Engineer: The target is an IrrE N-terminal-like domain-containing protein from Butyrivibrio hungatei, and the binder is a nanobody.

Target sequence: MRDFKVNICGVPHEVVFKDDSFTACETHFGEIKYKECKITLSTGMPPEMEKQTLIHEMVHGFFTHLGYNNLAGDEVLVQSLAQAMAQSFEVKKEL

Starting design: QVQLQESGGGLVQAGGSLRLSCAASGNISGLEATGWYRQAPGKEREFVAGIAFGRINYADSVKGRFTISRDNAKNTVYLQMNSLKPEDTAVYYCAAFDFQTYRWYWGQGTQVTVSS

In silico complex, binder last:
């Protein structure tokens, strides 16, 4: 896996990978940390699930950055959008 | 919604074996990660074993004694517990992460008691 960055409303976020999906019962397979400008993803996901999970965190970031906190907290909506976007778009990755 | 139901707990003598089952029902199309956790009286819930995307992980305290497996046709995850010790006494919970709803689901727990 290679580290890379993604832009969320003009702000670069570092995408890093970790293997902790099993050891914490409250951990998601992806997480966005706004203060650190970082997205963490669990290792071991198939490429299409990795893409969906990355987009899921980016959609959280989009809604939060744009001020739509109610939508950002709607996990079912965020995941539905991530699934749809993953089928139609590629994530722009930067070094 | 996903519902998880544990079974197979009970009383067993030290050195014995038990096999726990966790049957999943409801909208299970997004279930790619399942595992077992346990909680002894007065202690925090702790990870025991998990399987996701073909990867298996165990807590150090159970490695070599416990085996997790999954039967996709039955939507059931198993925990084979061998060489049981009194410190394995706990309520065992099945847990699964559903990528459709992006949340963890938990069973109600099954009691395992290991007598010395």
């Amino acid at each position: 896996m290679r580290d890379f960055k993604v832009n969320i409303c003009g702000v670069p976020h570092e995408v890093v990978f970790k293997d902790d999906s099993f050891t914490a019962c409250e951990t998601h397979f992806g997480e966005i940390k706004y203060k650190e400008c970082k997205i963490t993803l669990s290792t071991g996901m198939p490429p299409e699930m990795e893409k969906q999970t990355l987009i899921h965190e980016m959609v959280h970031g989009f809604f939060t950055h744009l001020g739509y906190n109610n939508l950002a907290g709607d996990e079912v909506l965020v995941q539905s959008l991530a699934q749809a976007m993953a089928q139609s778009f590629e994530v722009k990755k930067e070094l | 919604q996903v519902q998880l139901q544990e079974s197979g707990g009970g009383l067993v003598q030290a050195g014995g074996s038990l096999r726990l089952s966790c049957a999943a029902s409801g909208n299970i199309s997004g279930l790619e990660a399942t595992g077992w956790y346990r909680q002894a009286p007065g202690k925090e819930r702790e990870f025991v074993a998990g399987i996701a995307f073909g990867r298996i992980n165990y807590a150090d305290s159970v490695k070599g004694r416990f085996t997790i497996s999954r039967d996709n046709a039955k939507n059931t995850v198993y925990l084979q517990m061998n060489s049981l010790k009194p410190e394995d006494t706990a309520v065992y919970y099945c847990a699964a992460f559903d990528f459709q709803t992006y949340r963890w689901y938990w069973g109600q727990g099954t009691q395992v008691t290991v007598s010395s």

Where is the site?

Analyst: It spans the target's loops around D19 to F29 and G44 to P46, plus helical residues including M49, H56 and Q79. Numbering is sequential along each chain, rather than by an antibody scheme. No binder here has been made or tested, so all structures and outcomes are predictions.

Engineer: The first round combines two nanobody swaps, G50F in CDR2 and Y102H in CDR3. G50 grazes target F22, while Y102 rests against target H28, H56 and Q79 and hydrogen-bonds to E57 and the G30 backbone. How does this affect recognition?

Analyst: Predicted recognition suffers badly, with no reliable bound arrangement. Phenylalanine may not fit where glycine sat, or histidine may not replace tyrosine's contacts. Neither can be blamed alone, and the starting design stays.

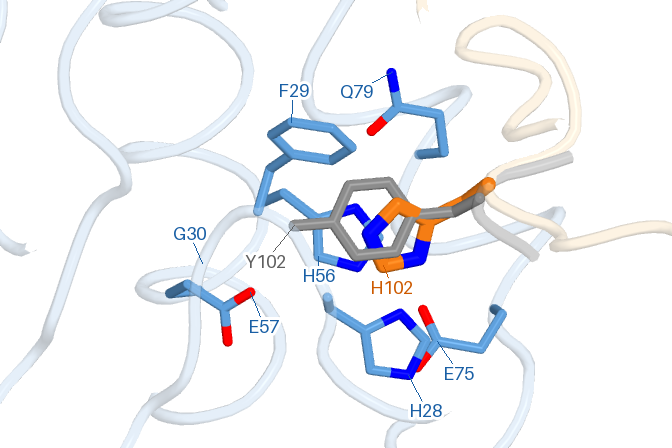
Y102H overlaid on the earlier pose near target H28, H56, E57 and Q79, with the old side chain gray, the new one orange and target residues blue. Dashes in these pictures mark polar contacts in a single prediction; only those that persist from model to model count as bonds in the text.

Engineer: Next come N57K in CDR2 and Q100N in CDR3. N57 only brushes target F22, and Q100 brushes target Q79 and Q83. Should these be avoided?

Analyst: No, they boost predicted binding and carry forward. K57 forms a salt bridge with target D19 and lies against F22, while N100 hydrogen-bonds to target Q83. Lysine suits that spot, with a charged tip for the acid and a hydrocarbon stem for the ring, but either swap could explain the gain.

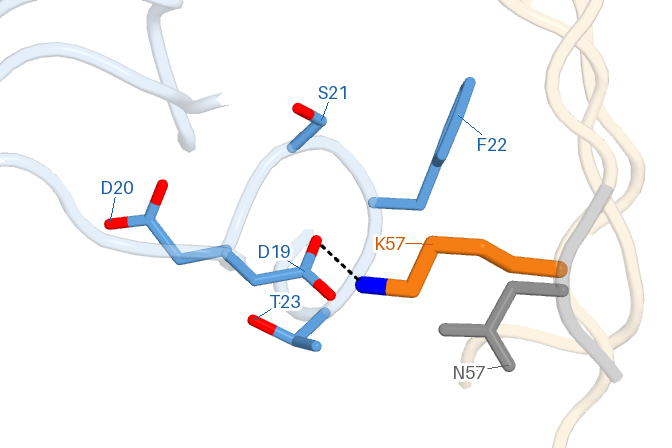
N57K beside target D19 and F22.

Engineer: Take G50L with F97N and F99A in CDR3. G50 grazes target F22 and both phenylalanines press on target F29. F99 also meets target M49, and its backbone hydrogen-bonds to Q79. Is this stronger or weaker than the best design so far?

Analyst: Much weaker in the prediction, with no dependable placement. Removing two rings probably strips away hydrophobic packing, though leucine could also crowd position 50.

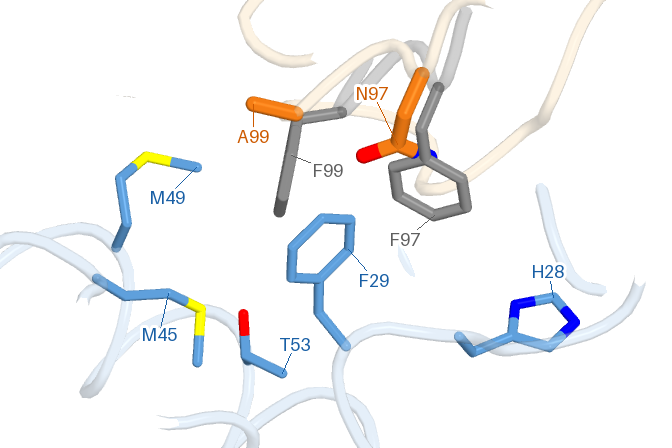
F99A and F97N overlaid on the earlier pose near target F29 and M49.

Engineer: Summarise the consequence of Y102T, which replaces the tyrosine touching target H28, G30, H56, E57 and Q79.

Analyst: Reduced predicted binding. Threonine keeps target H56 and Q79 and hydrogen-bonds to E75, but loses the other three. It seems too short to fill the space.

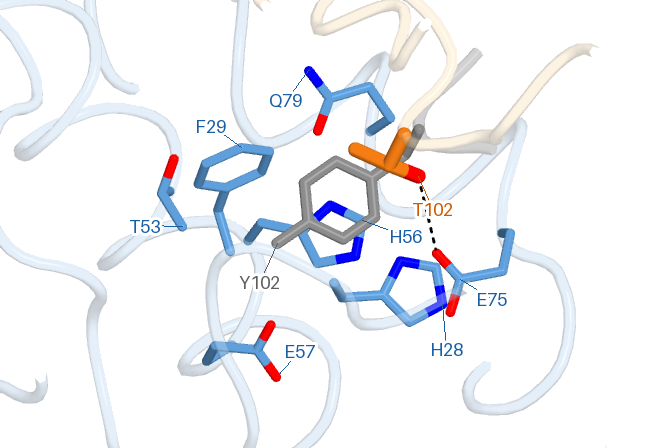
Y102T among target H56, E57, E75 and Q79.

Engineer: In CDR2, A52 sits against target F22. Can you help me understand what A52W does to recognition?

Analyst: It is predicted to suffer. Tryptophan touches target S21, F22 and F29, and binder F53 gains F29, while binder R55 loses target G44. The bulk may shift the loop, so extra contacts need not mean a better fit.

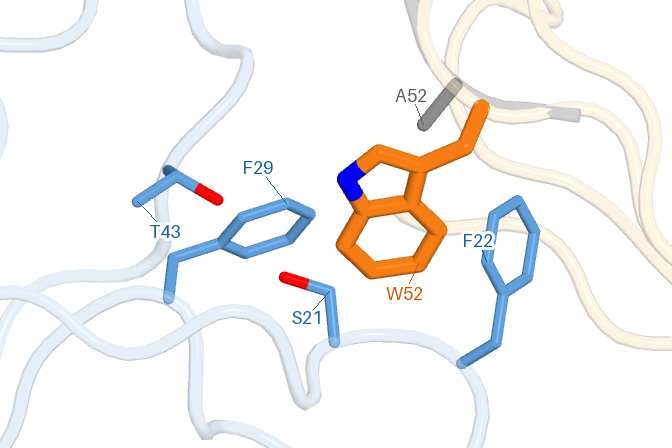
A52W beside target S21, F22 and F29.

Engineer: Should Y102R be avoided? It replaces that same tyrosine, with its hydrogen bonds to target G30 and E57.

Analyst: Not necessarily; it is computed to be about neutral, so tyrosine stays. Arginine lies along target T53, H56 and Q79 and hydrogen-bonds to T53 and H28, and binder F97 gains target H28. Its length and flat tip may substitute for a ring.

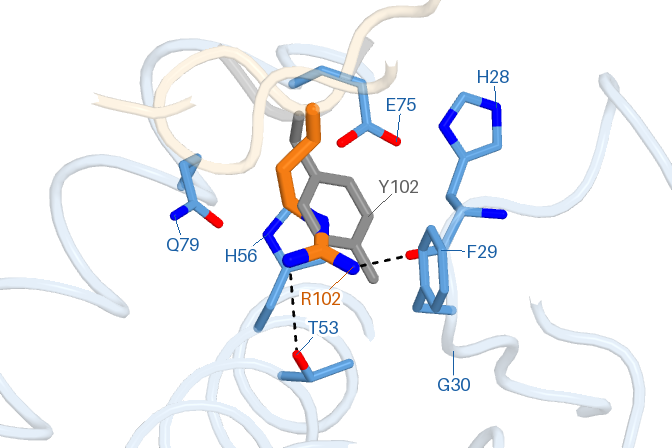
Y102R among target H28, T53, H56 and Q79.

Engineer: Now F99Q, T101I and Y102E, all in CDR3. F99 covers target F29 and M49, T101 skims target V76, and Y102 has the contacts described. Stronger or weaker?

Analyst: Far weaker by prediction, with no trustworthy complex. Two rings give way to polar groups, and glutamate could be repelled by target E57 and E75. The individual effects can't be separated.

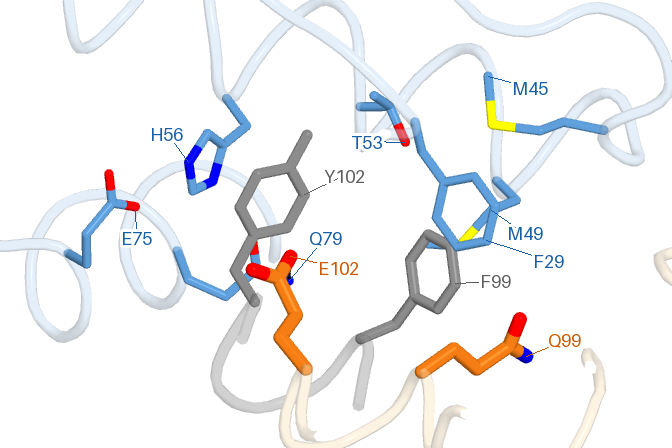
Y102E and F99Q near target F29, M49, H56 and E75.

Engineer: What is the consequence of F97V alone, at the ring resting on target F29?

Analyst: Sharply reduced predicted binding, with no convincing pose. Valine is still hydrophobic, so the position apparently needs phenylalanine's reach or flat face.

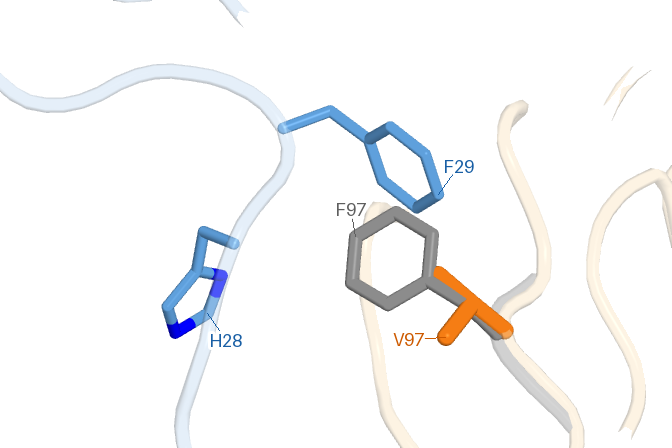
F97V overlaid on the earlier pose near target H28 and F29.

Engineer: F53 in CDR2 nestles against target M45, P46 and M49. How does F53T affect recognition?

Analyst: Modelled recognition suffers severely, and no reliable pose emerges. Methionines and proline offer a nonpolar surface that a small, partly polar threonine probably cannot cover.

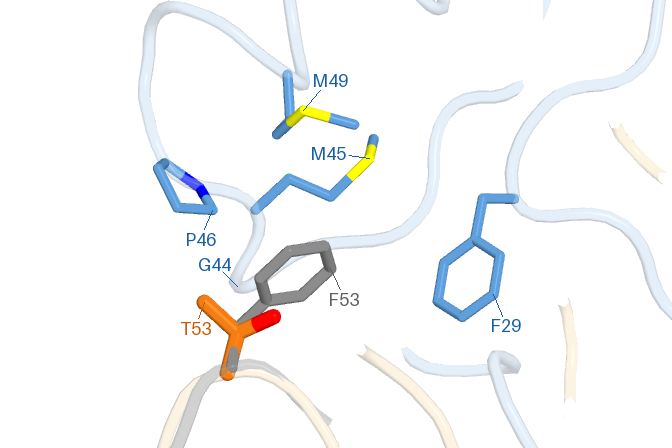
F53T overlaid on the earlier pose near target M45, P46 and M49.

Engineer: A33 in CDR1 touches target F22 and F29 in the best design so far. Should A33V be avoided?

Analyst: Not necessarily; predicted binding is about level, and alanine stays. Valine keeps only target F29, and binder K57 loses its salt bridge to target D19. That suggests this bridge is not essential.

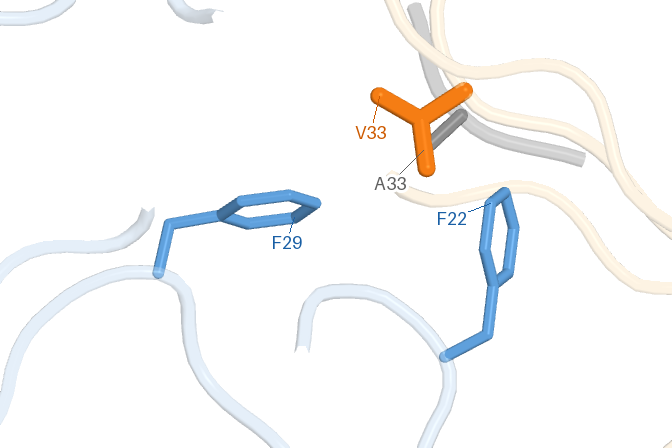
A33V beside target F22 and F29.

Engineer: Y102V again replaces the tyrosine reaching target H28, G30, H56, E57 and Q79. Is it stronger or weaker?

Analyst: Predicted weaker. Valine retains only target H56 and Q79. Elsewhere, binder R55 loses its bonds to target D19 and the T43 backbone, and binder K57 trades target F22 for a hydrogen bond to the D19 backbone. As with threonine, a short side chain seems inadequate.

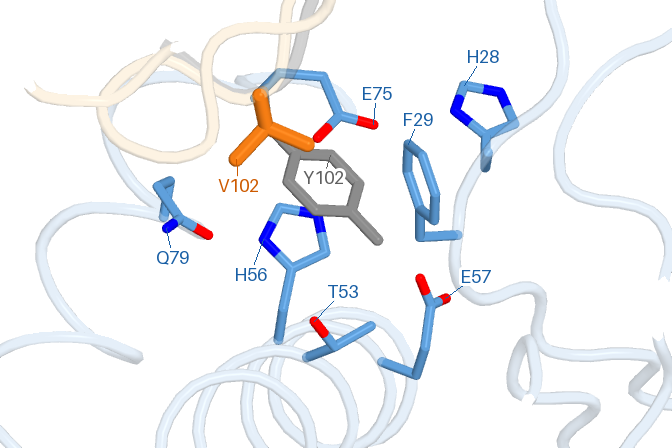
Y102V among target H56, E57 and Q79.

Engineer: Summarise the effect of F53R, at the ring lying on target M45, P46 and M49.

Analyst: Greatly reduced predicted binding, with no credible placement. Arginine is long, yet fares like threonine, so the patch probably wants nonpolar bulk, even with target E48 nearby.

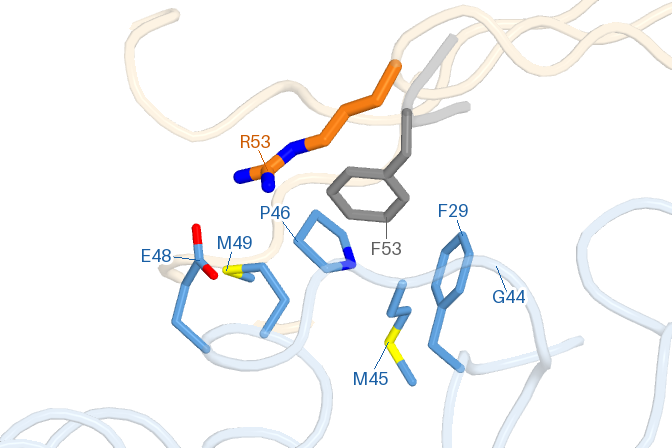
F53R overlaid on the earlier pose near target M45, P46, E48 and M49.

Engineer: W104 in CDR3 leans on target F22 and hydrogen-bonds to the T27 backbone. What does W104L do to recognition?

Analyst: Predicted recognition improves, and the swap is kept. Leucine rests on target E26. Binder Y37, in the framework, gains hydrogen bonds to target T27 and the E26 backbone, and binder A52 reaches target F29. The smaller side chain may let the target loop settle against the framework.

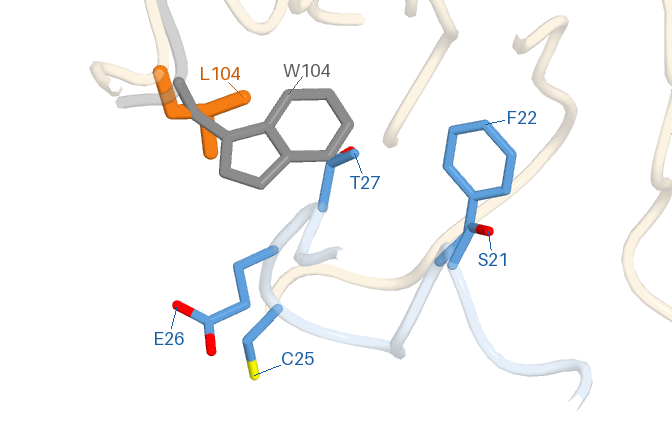
W104L beside target F22, C25, E26 and T27.

Engineer: In that design, Y102 rests on just target H56 and Q79. Should Y102W be avoided?

Analyst: No, it boosts computed binding and joins the best design so far. Tryptophan spreads across target T53, H56, E75 and Q79 and hydrogen-bonds to H56. This fits a preference for size, since threonine and valine fall short while arginine matches tyrosine.

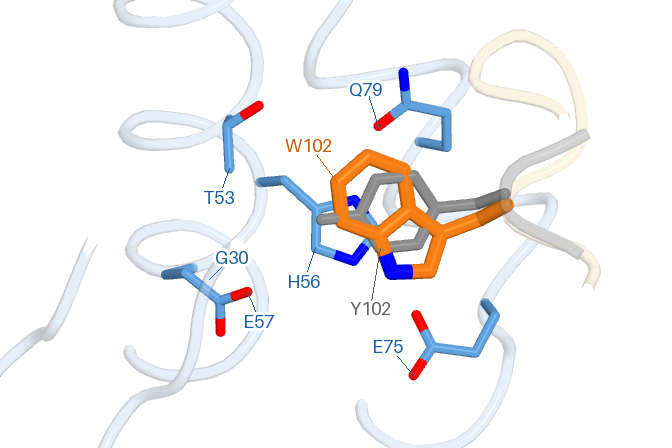
Y102W among target T53, H56, E75 and Q79.

Engineer: Consider I51P in CDR2 with F99L and L104K. I51 grazes target F22, F99 covers target F29 and M49, and L104 touches target E26. Stronger or weaker?

Analyst: Predicted to be much weaker, without a dependable pose. Proline could distort the backbone, leucine may underfill the ring's space, and lysine might upset the fit near target E26. No single cause is isolated.

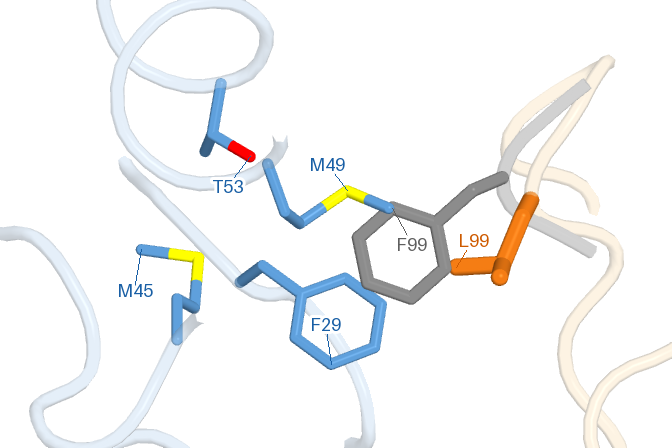
F99L near target F29, M45 and M49.

Engineer: Summarise I28T and S29D in CDR1 together with L104W. Binder I28 and S29 have no lasting target contact, while L104 meets target E26.

Analyst: Reduced predicted binding, so none is kept. The CDR1 pair still makes no lasting contact. Tryptophan touches target C25 and hydrogen-bonds to the C25 and T27 backbone, and binder F97 and W102 gain target H28. However, binder Y37 trades backbone hydrogen bonds with target T23, E26 and T27 for one with F22. That fits the earlier preference for leucine, though the CDR1 swaps may contribute.

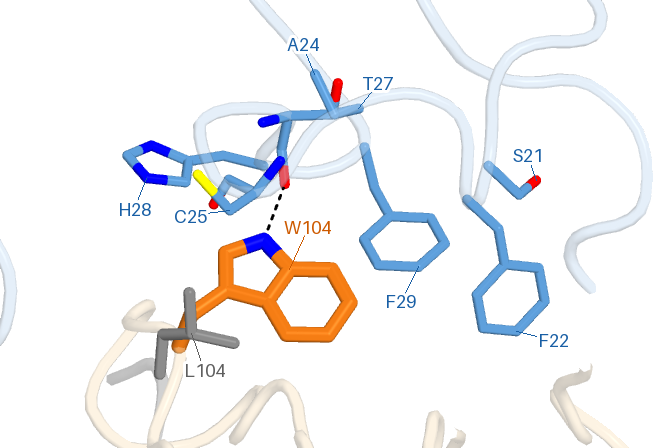
L104W beside target F22, C25 and T27.

Engineer: Take I28T and E32Y in CDR1 with I56P in CDR2. None of the old residues touches the target consistently. How does recognition respond?

Analyst: It is predicted to improve, and all three carry forward. Y32 lies against target M49, while binder T28 and P56 make no lasting contact. A ring suits methionine's nonpolar surface, but the other swaps could act through loop shape, so the credit remains unassigned.

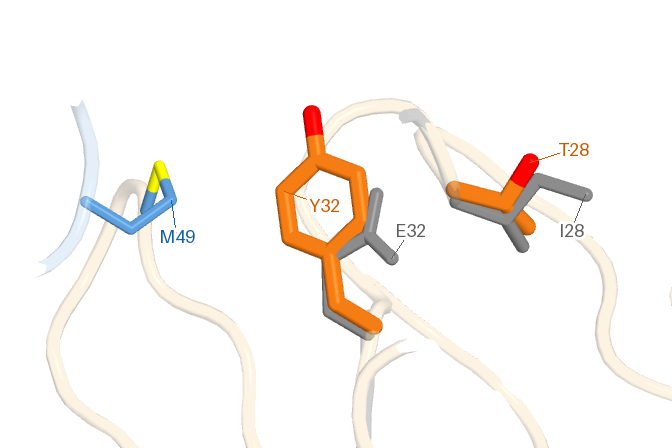
E32Y and I28T, shown with target M49.

Engineer: Which design is best overall?

Analyst: That last one, combining I28T, E32Y, I56P, N57K, Q100N, Y102W and W104L. It is predicted to bind far better than the start, with a confidently modelled interface.

Final design: QVQLQESGGGLVQAGGSLRLSCAASGNTSGLYATGWYRQAPGKEREFVAGIAFGRPKYADSVKGRFTISRDNAKNTVYLQMNSLKPEDTAVYYCAAFDFNTWRLYWGQGTQVTVSS

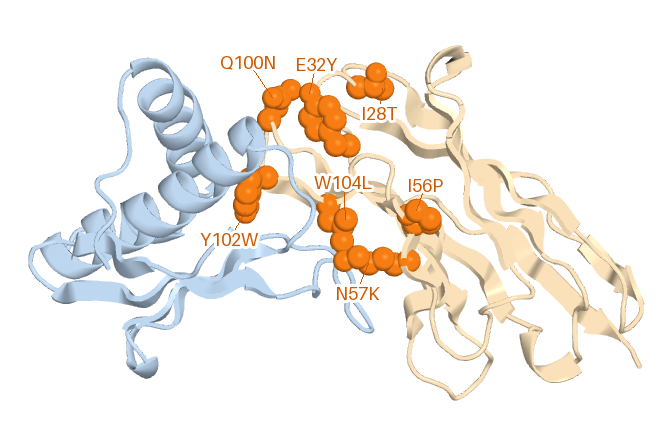
The whole final complex, with the target pale blue, the binder pale orange and side chains that differ from the start as orange spheres.

Engineer: What does this target want from a binder?

Analyst: The predictions favor an aromatic core, with binder F53 on target M45, P46 and M49, and binder F97 on target F29. Binder F99 bridges target F29 and M49 and is probably worth keeping, though it is never changed alone. Position 102 favors a large side chain, with tryptophan the best tried, against target T53, H56, E75 and Q79. Position 104 favors leucine over tryptophan, apparently letting binder Y37 hydrogen-bond to the target loop.

Around that core, binder Y32 meets target M49, K57 pairs with target D19, and N100 bonds to target Q83, although each arrives with other swaps. The predictions argue against small or charged replacements at binder position 53, valine at 97, short side chains at 102 and tryptophan at 52. Bulk at 50 and charge at 104 are suspect, but appear only in combinations.